The target is an anti-sigma factor antagonist from Micromonospora.

Target sequence: MHTKPGQLLSTSVADLRITLTNIGGHLLRVSVAGEVDFATSDELRAALDAVLADLTGTPVEVDLAEVPFLDSSGVHALLDAYAGAADRDCRLVVANAQPVVRRVLEITGVLALLGLAPAGR

Starting nanobody binder, numbered sequentially along the chain: QVQLVESGGGLVRPGGSLRLSCAASGSIFIKYAMGWYRQAPGKQRELVARIDRAGSTEYADSVKGRFTISRDNAKNAVYLQMNSLKPEDTAVYYCNAQRQVGAIIEYWGQGTQVTVSS

In silico complex, binder last:
């Protein structure tokens, strides 16, 4: 938790915010805001699982534009979401990663798996 | 497919009434708390009223006694009855659906304008 000292209890709940947007009725954009690290990755995983539980066959784009930091625990959360999406016939991609996050995803091979067109498995 | 659609905004004189409606998909209604937020020009968006899945309500102090939130599970709709409207109630009103599963997951509507003016 990298917030003001007096906000520990409220900030762990509010550190990640997930906003869902339907794009033209054919794509669900899942916009993530906040840092994804050891303290927040379980929240990200739970949120993505909850979103996917309502879907069948809907393409999902995880928008990382407002994620300034993502580490190996965030990578695991995204991989779990990818597997969960496949179980529901939903294509899941990531998009708009900032440079430092994009590099983490490239080094771990996740960007090759999730950042390509839907035909890339 | 998962959308929130507001209606019922408009221009009204002080002391008047308006009823806002928000239609939501059934999957949102099953799992999400519903609410109304408002944003006046130059101000931050603020909670007006919230109703959870069990029907428990919460109101901003500034609207208690004047506004009533309700839900109709058969129609997947949430309503905000606004009585005794004042000029300070002028804002864009947004429907919101919220669910906490660790993180907060939310949908927002497009907003509907409410203007209270002579």
């Amino acid at each position: 938790m990298h917030t003001k000292p007096g906000q520990l209890l409220s900030t762990s709940v509010a550190d990640l915010r997930i906003t869902l947007t339907n794009i033209g009725g054919h794509l669900l954009r899942v916009s993530v805001a906040g840092e994804v690290d050891f303290a927040t990755s379980d929240e990200l995983r739970a949120a993505l699982d909850a979103v996917l539980a309502d879907l069948t066959g809907t393409p999902v784009e995880v928008d990382l534009a407002e994620v300034p930091f993502l580490d190996s625990s965030g990578v695991h959360a995204l991989l779990d979401a990818y597997a969960g999406a496949a179980d529901r016939d939903c294509r899941l991609v990531v998009a708009n990663a900032q440079p430092v996050v994009r590099r983490v995803l490239e080094i771990t091979g996740v960007l090759a798996l999730l950042g390509l067109a839907p035909a890339g498995r | 497919q998962v959308q929130l659609v507001e209606s019922g905004g408009g221009l009204v004189r002080p002391g008047g009434s308006l009823r806002l409606s928000c239609a939501a998909s059934g999957s949102i209604f099953i799992k999400y708390a519903m609410g109304w937020y408002r944003q006046a020009p130059g101000k931050q968006r603020e909670l007006v009223a919230r109703i959870d899945r069990a029907g428990s309500t919460e109101y901003a102090d500034s609207v208690k006694g004047r506004f009533t939130i309700s839900r109709d599970n058969a129609k997947n709709a949430v309503y905000l009855q606004m009585n005794s409207l004042k000029p300070e109630d002028t804002a864009v009103y947004y429907c919101n659906a919220q669910r906490q599963v660790g993180a907060i997951i939310e949908y927002w509507g497009q907003g509907t304008q409410v203007t209270v003016s002579s």

All structures and binding outcomes here are computed predictions, not measurements.

Q: Trial 1 makes the binder swaps A103Y and E106Y. Good idea or bad idea for binding?

A: Bad idea; predicted binding drops sharply. In the starting binder's CDR3 loop, A103 rests against target L16, while E106 forms a salt bridge with target R17 and backbone hydrogen bonds with target I18 and L20. The variant cannot be placed reliably. Lost charge and added bulk are both plausible causes.

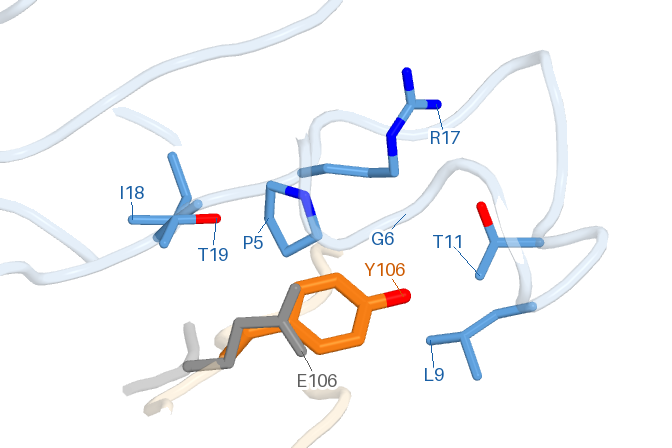
E106Y near target R17, I18 and T19, with the old side chain gray, the new one orange and target residues blue. The close-ups each come from a single predicted structure, whose polar contacts are dashed; the text goes by what most predictions agree on, which may be fewer bonds.

Q: In trial 2, is complex formation favoured or disfavoured by R99Y, G102K and I105L?

A: Strongly disfavoured, the prediction says. Binder R99 and G102 only graze the target, but I105 sits in a hydrophobic patch of target I18, L20, A47 and V51. Leucine's different branching may fit poorly there, though no dependable pose emerges and any of the swaps could be responsible.

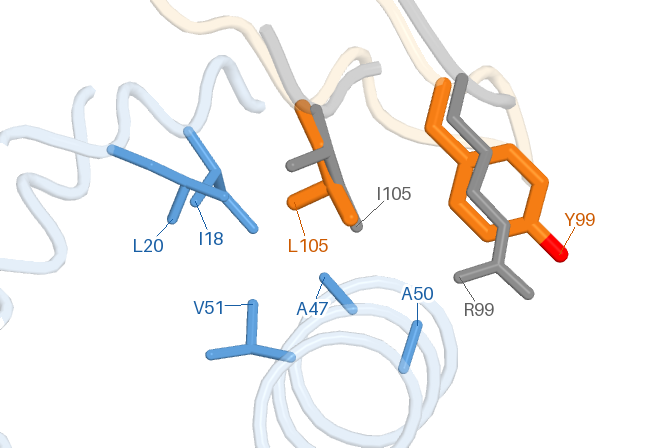
I105L and R99Y with target I18, L20, A47, A50 and V51.

Q: Does trial 3, V101T with A103I, bind less or more avidly than the running best?

A: Less avidly, as modelled. Binder V101 lies against target A46 and A50, whereas the more polar threonine holds no steady contact. Binder I103 keeps target L16 and also reaches I18, E43 and A47, but the pose shifts, and the wider contact apparently does not compensate.

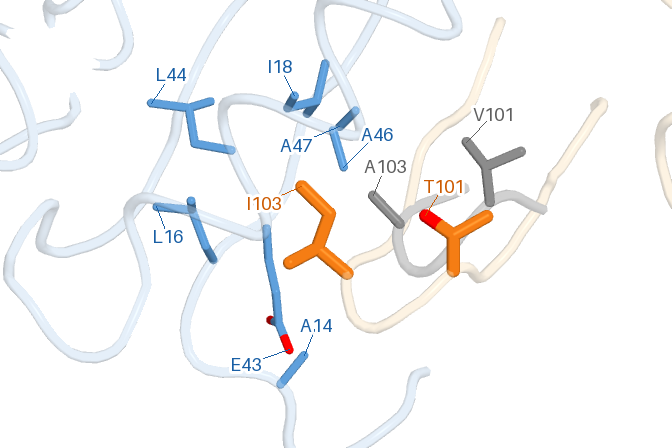
A103I and V101T with target L16, I18, E43, A46 and A47.

Q: Can you tell me whether binding gets worse or better with S56G and A103P in trial 4?

A: Far worse, by prediction. Binder S56, in CDR2, has no steady target partner, while A103 touches target L16. The variant's placement is uncertain; proline may distort the neighbouring backbone that pairs with the target's strand.

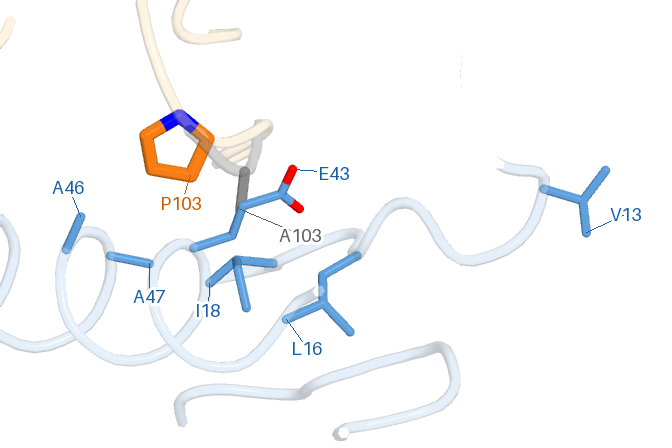
A103P with target L16, I18, E43 and A47.

Q: Does trial 5, Y32F with G102S, bind more tightly than the running best?

A: No, it is predicted to bind less tightly. Binder position 32 loses its faint touch on target L20, while S102 presses against target E43. The pose shifts: binder I28 gains target D54, but binder I105 loses target V51. That looser seating of I105 may explain the decline.

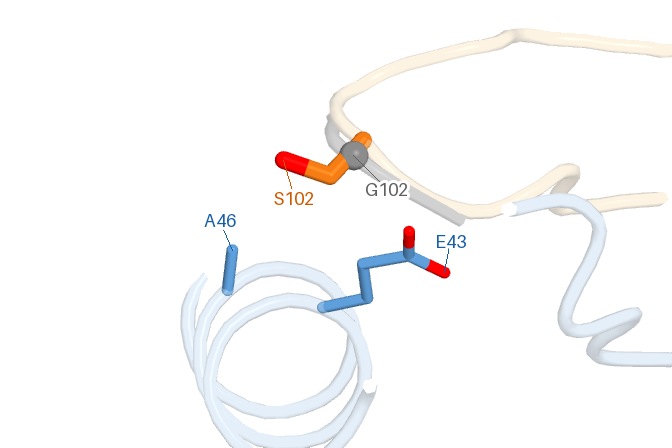
G102S beside target E43 and A46.

Q: Trial 6 brings K31G and A103E. Good or bad for binding?

A: Bad; computed binding falls steeply. Glycine removes the binder side chain that forms a salt bridge with target D54. Glutamate at 103 would put a negative charge near the target's hydrophobic L16 and acidic E43. Either could hurt, and there is no trustworthy pose to consult.

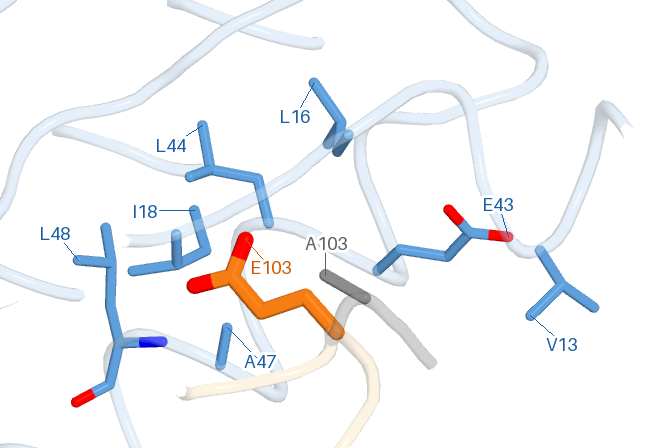
A103E, laid onto the earlier design's pose, with target L16, I18 and E43.

Q: Do Q98Y, V101F and E106L in trial 7 favour or disfavour the complex?

A: They heavily disfavour it in the prediction. Binder Q98 only brushes target R17, but E106 pairs with that residue's charge, which leucine cannot do. Phenylalanine may also be too large for valine's place against target A46 and A50. No clear binding arrangement is found.

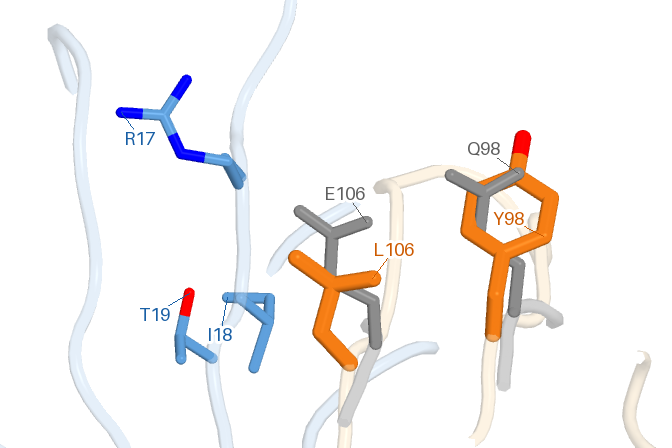
E106L and Q98Y with target R17, I18 and T19.

Q: Would you expect trial 8, A103R with I105T, to bind less or more avidly?

A: Much less avidly is the prediction. Both binder positions make hydrophobic contacts, A103 with target L16 and I105 with the patch around target I18 and L20. Charged or polar replacements probably suit this surface poorly, and the variant has no reliable pose.

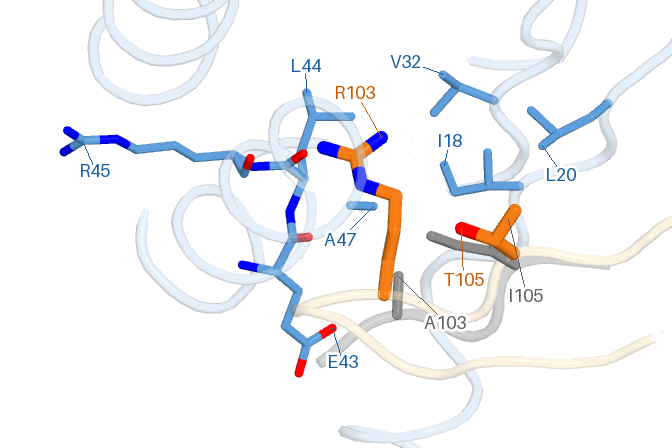
I105T and A103R, laid onto the earlier design's pose, with target I18, L20, E43 and A47.

Q: Does binding get worse or better with I104W and Y107L in trial 9?

A: Far better, as computed, and this becomes the running best. Binder W104 keeps the backbone hydrogen bond to target I18 and adds one to target L16. Binder L107 covers target L20 as tyrosine did, though binder E106 stops packing against target R17. Longer strand pairing may drive the gain, but neither swap is tested alone.

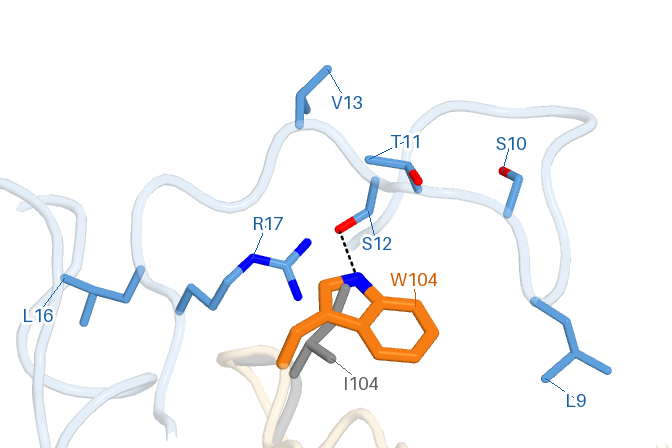
I104W with target V13, L16 and R17.

Q: With Q98D and W104Y, does trial 10 bind more tightly than the running best?

A: Yes, it is predicted to, and both swaps carry forward. Binder Y104 retains the backbone bonds to target L16 and I18 and now leans on target R17, a common aromatic–arginine pairing. Binder position 98 has no steady contact either way, though its new charge could contribute.

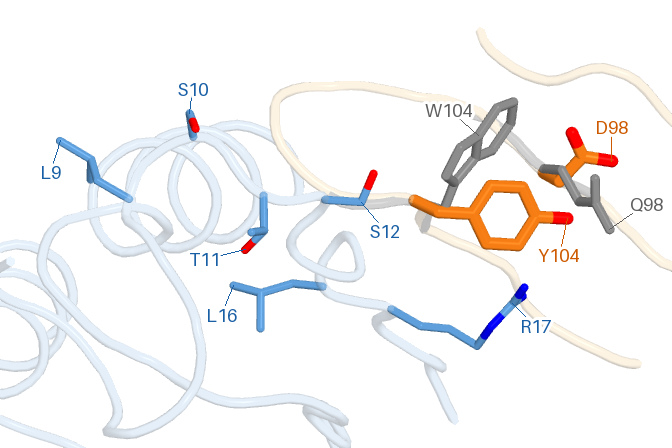
W104Y and Q98D with target L16 and R17.

Q: How about F29Y, I30R and A54G in trial 11: good idea or bad?

A: Good idea; predicted affinity rises, and all three join the running best. None of these CDR1 and CDR2 positions steadily touches the target before or after, so the contacts do not explain the gain.

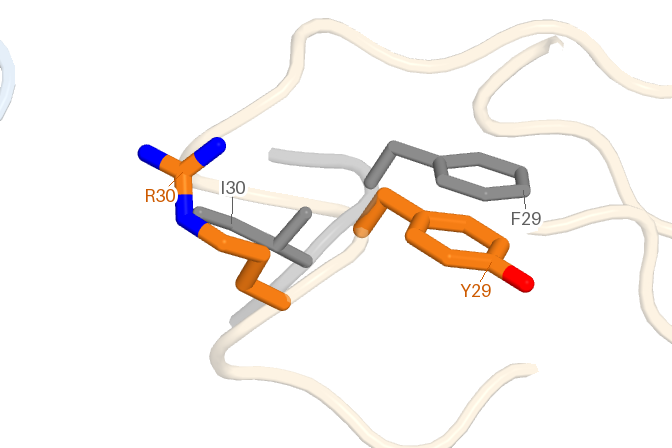
F29Y and I30R, with no target residue close enough to draw.

Q: Is complex formation favoured or disfavoured by E58K and E106T in trial 12?

A: Disfavoured, as modelled. In the running best, E106 forms salt bridges with target K4 and R17. Threonine keeps the backbone bonds and touches target T19, but forfeits those bridges, a likely cost. Binder Y104 also leaves target R17, and binder position 58 loses its glancing contact with target P5.

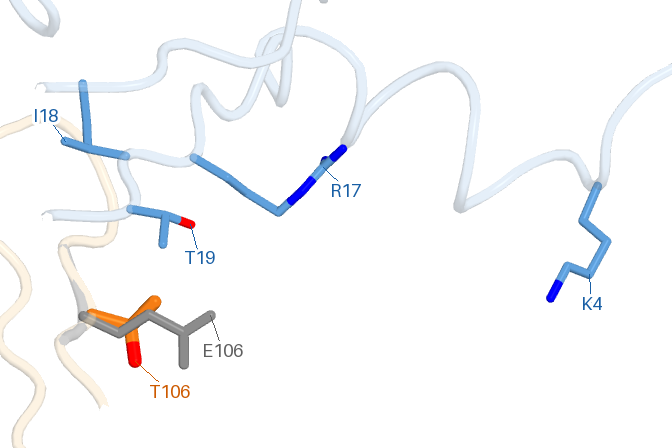
E106T with target K4, R17, I18 and T19.

Q: May I ask whether trial 13, Y32G with I105G, binds less or more avidly?

A: Far less avidly, by prediction. Binder Y32 only skims target L20, whereas I105 covers target I18, L20, A47 and V51. Glycine removes both side chains and adds flexibility, which may be why no convincing pose appears.

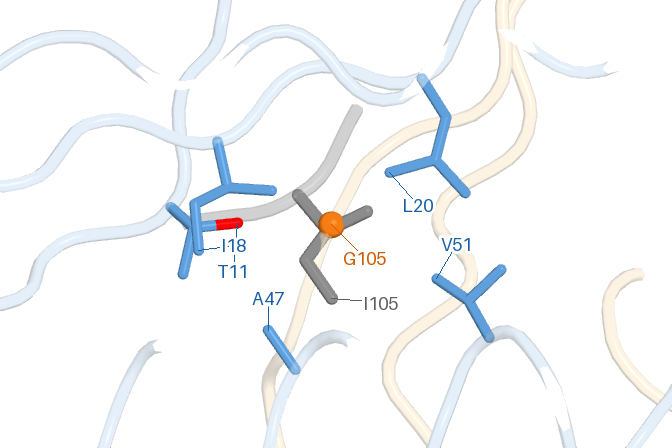
I105G with target I18, L20, A47 and V51.

Q: Does trial 14, V101P with I105V, bind more tightly than the running best?

A: No, its computed binding is much weaker. Binder V105 still meets target I18 and L20 but misses A47 and V51, while binder P101 loses target A46 and A50. Both swaps thus give up hydrophobic contact with the target helix, which probably outweighs a new hydrogen bond from binder S27 to target D54.

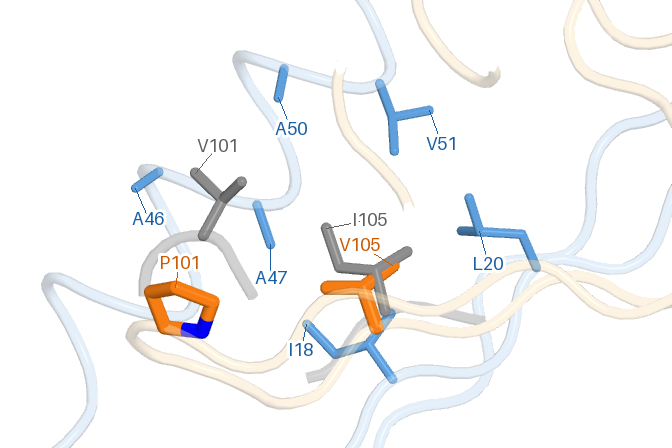
I105V and V101P with target I18, L20, A46, A47, A50 and V51.

Q: Trial 15 pairs Q100I with E106Y. Good or bad for binding?

A: Bad; predicted binding drops. Binder position 100 has no lasting contact in either form. Binder Y106 keeps the backbone bonds and lies against target R17, but the salt bridges vanish, and binder A103 loses target I18. Aromatic packing seems a poor substitute for charge here.

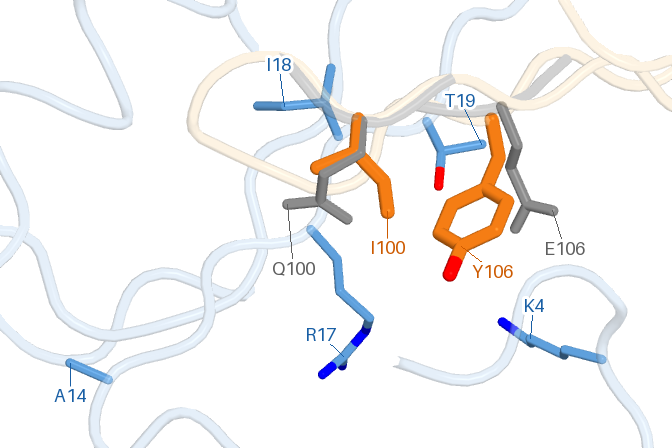
E106Y and Q100I with target K4, R17, I18 and T19.

Q: In trial 16, do E58L, G102P and L107V favour or disfavour the complex?

A: They are predicted to disfavour it. Binder L58 has no steady contact, and V107 keeps target L20. Binder P102 settles on target A46 and A50, but the pose shifts: binder V101 loses target A50, and binder A103 trades target L16 and I18 for A47. Proline may gain its contacts at its neighbours' expense.

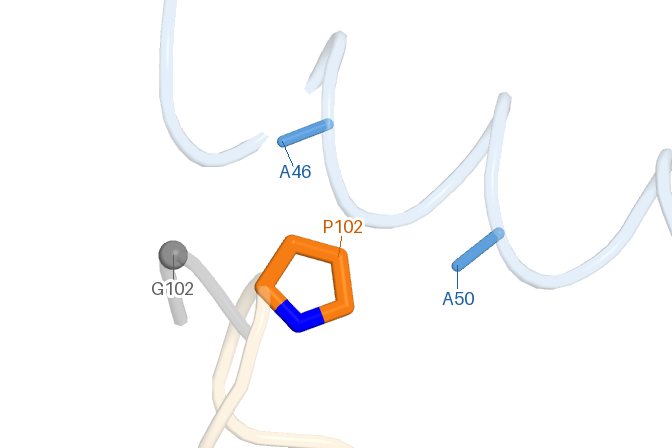
G102P with target A46 and A50, the old binder laid onto the new pose.

The overall best comes from trial 11 and is predicted to bind far better than the start, with a confidently modelled interface. It carries F29Y, I30R, A54G, Q98D, I104Y and Y107L.

Final sequence: QVQLVESGGGLVRPGGSLRLSCAASGSIYRKYAMGWYRQAPGKQRELVARIDRGGSTEYADSVKGRFTISRDNAKNAVYLQMNSLKPEDTAVYYCNADRQVGAYIELWGQGTQVTVSS

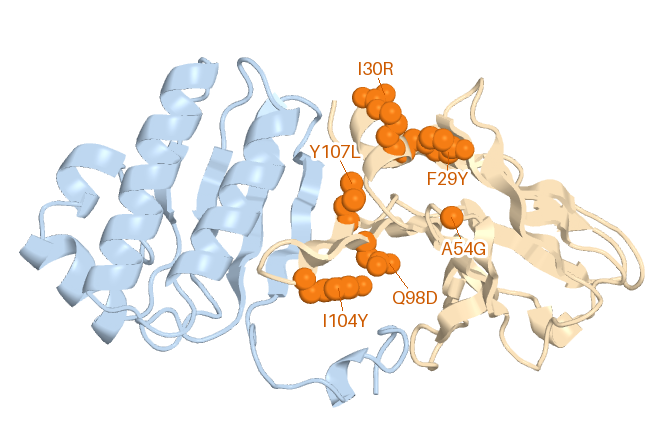
The whole final complex, target pale blue and binder pale orange, with side chains that differ from the start as orange spheres.

For this target, the predictions favour a CDR3 whose backbone at 104 and 106 pairs with target L16, I18 and L20. They prefer isoleucine at binder 105, spanning the target's strand and helix, and glutamate at 106, facing target K4 and R17. Tyrosine at 104 against target R17 and leucine at 107 against target L20 fare well, though neither is isolated. Small nonpolar V101 and A103 add hydrophobic contact, and binder K31 pairs with target D54.

Because swaps always come in groups, the cautions are inferences: avoid shortening or reshaping binder I105, removing the charge at 106, replacing G102, or putting bulk, polarity or proline at 101 and 103.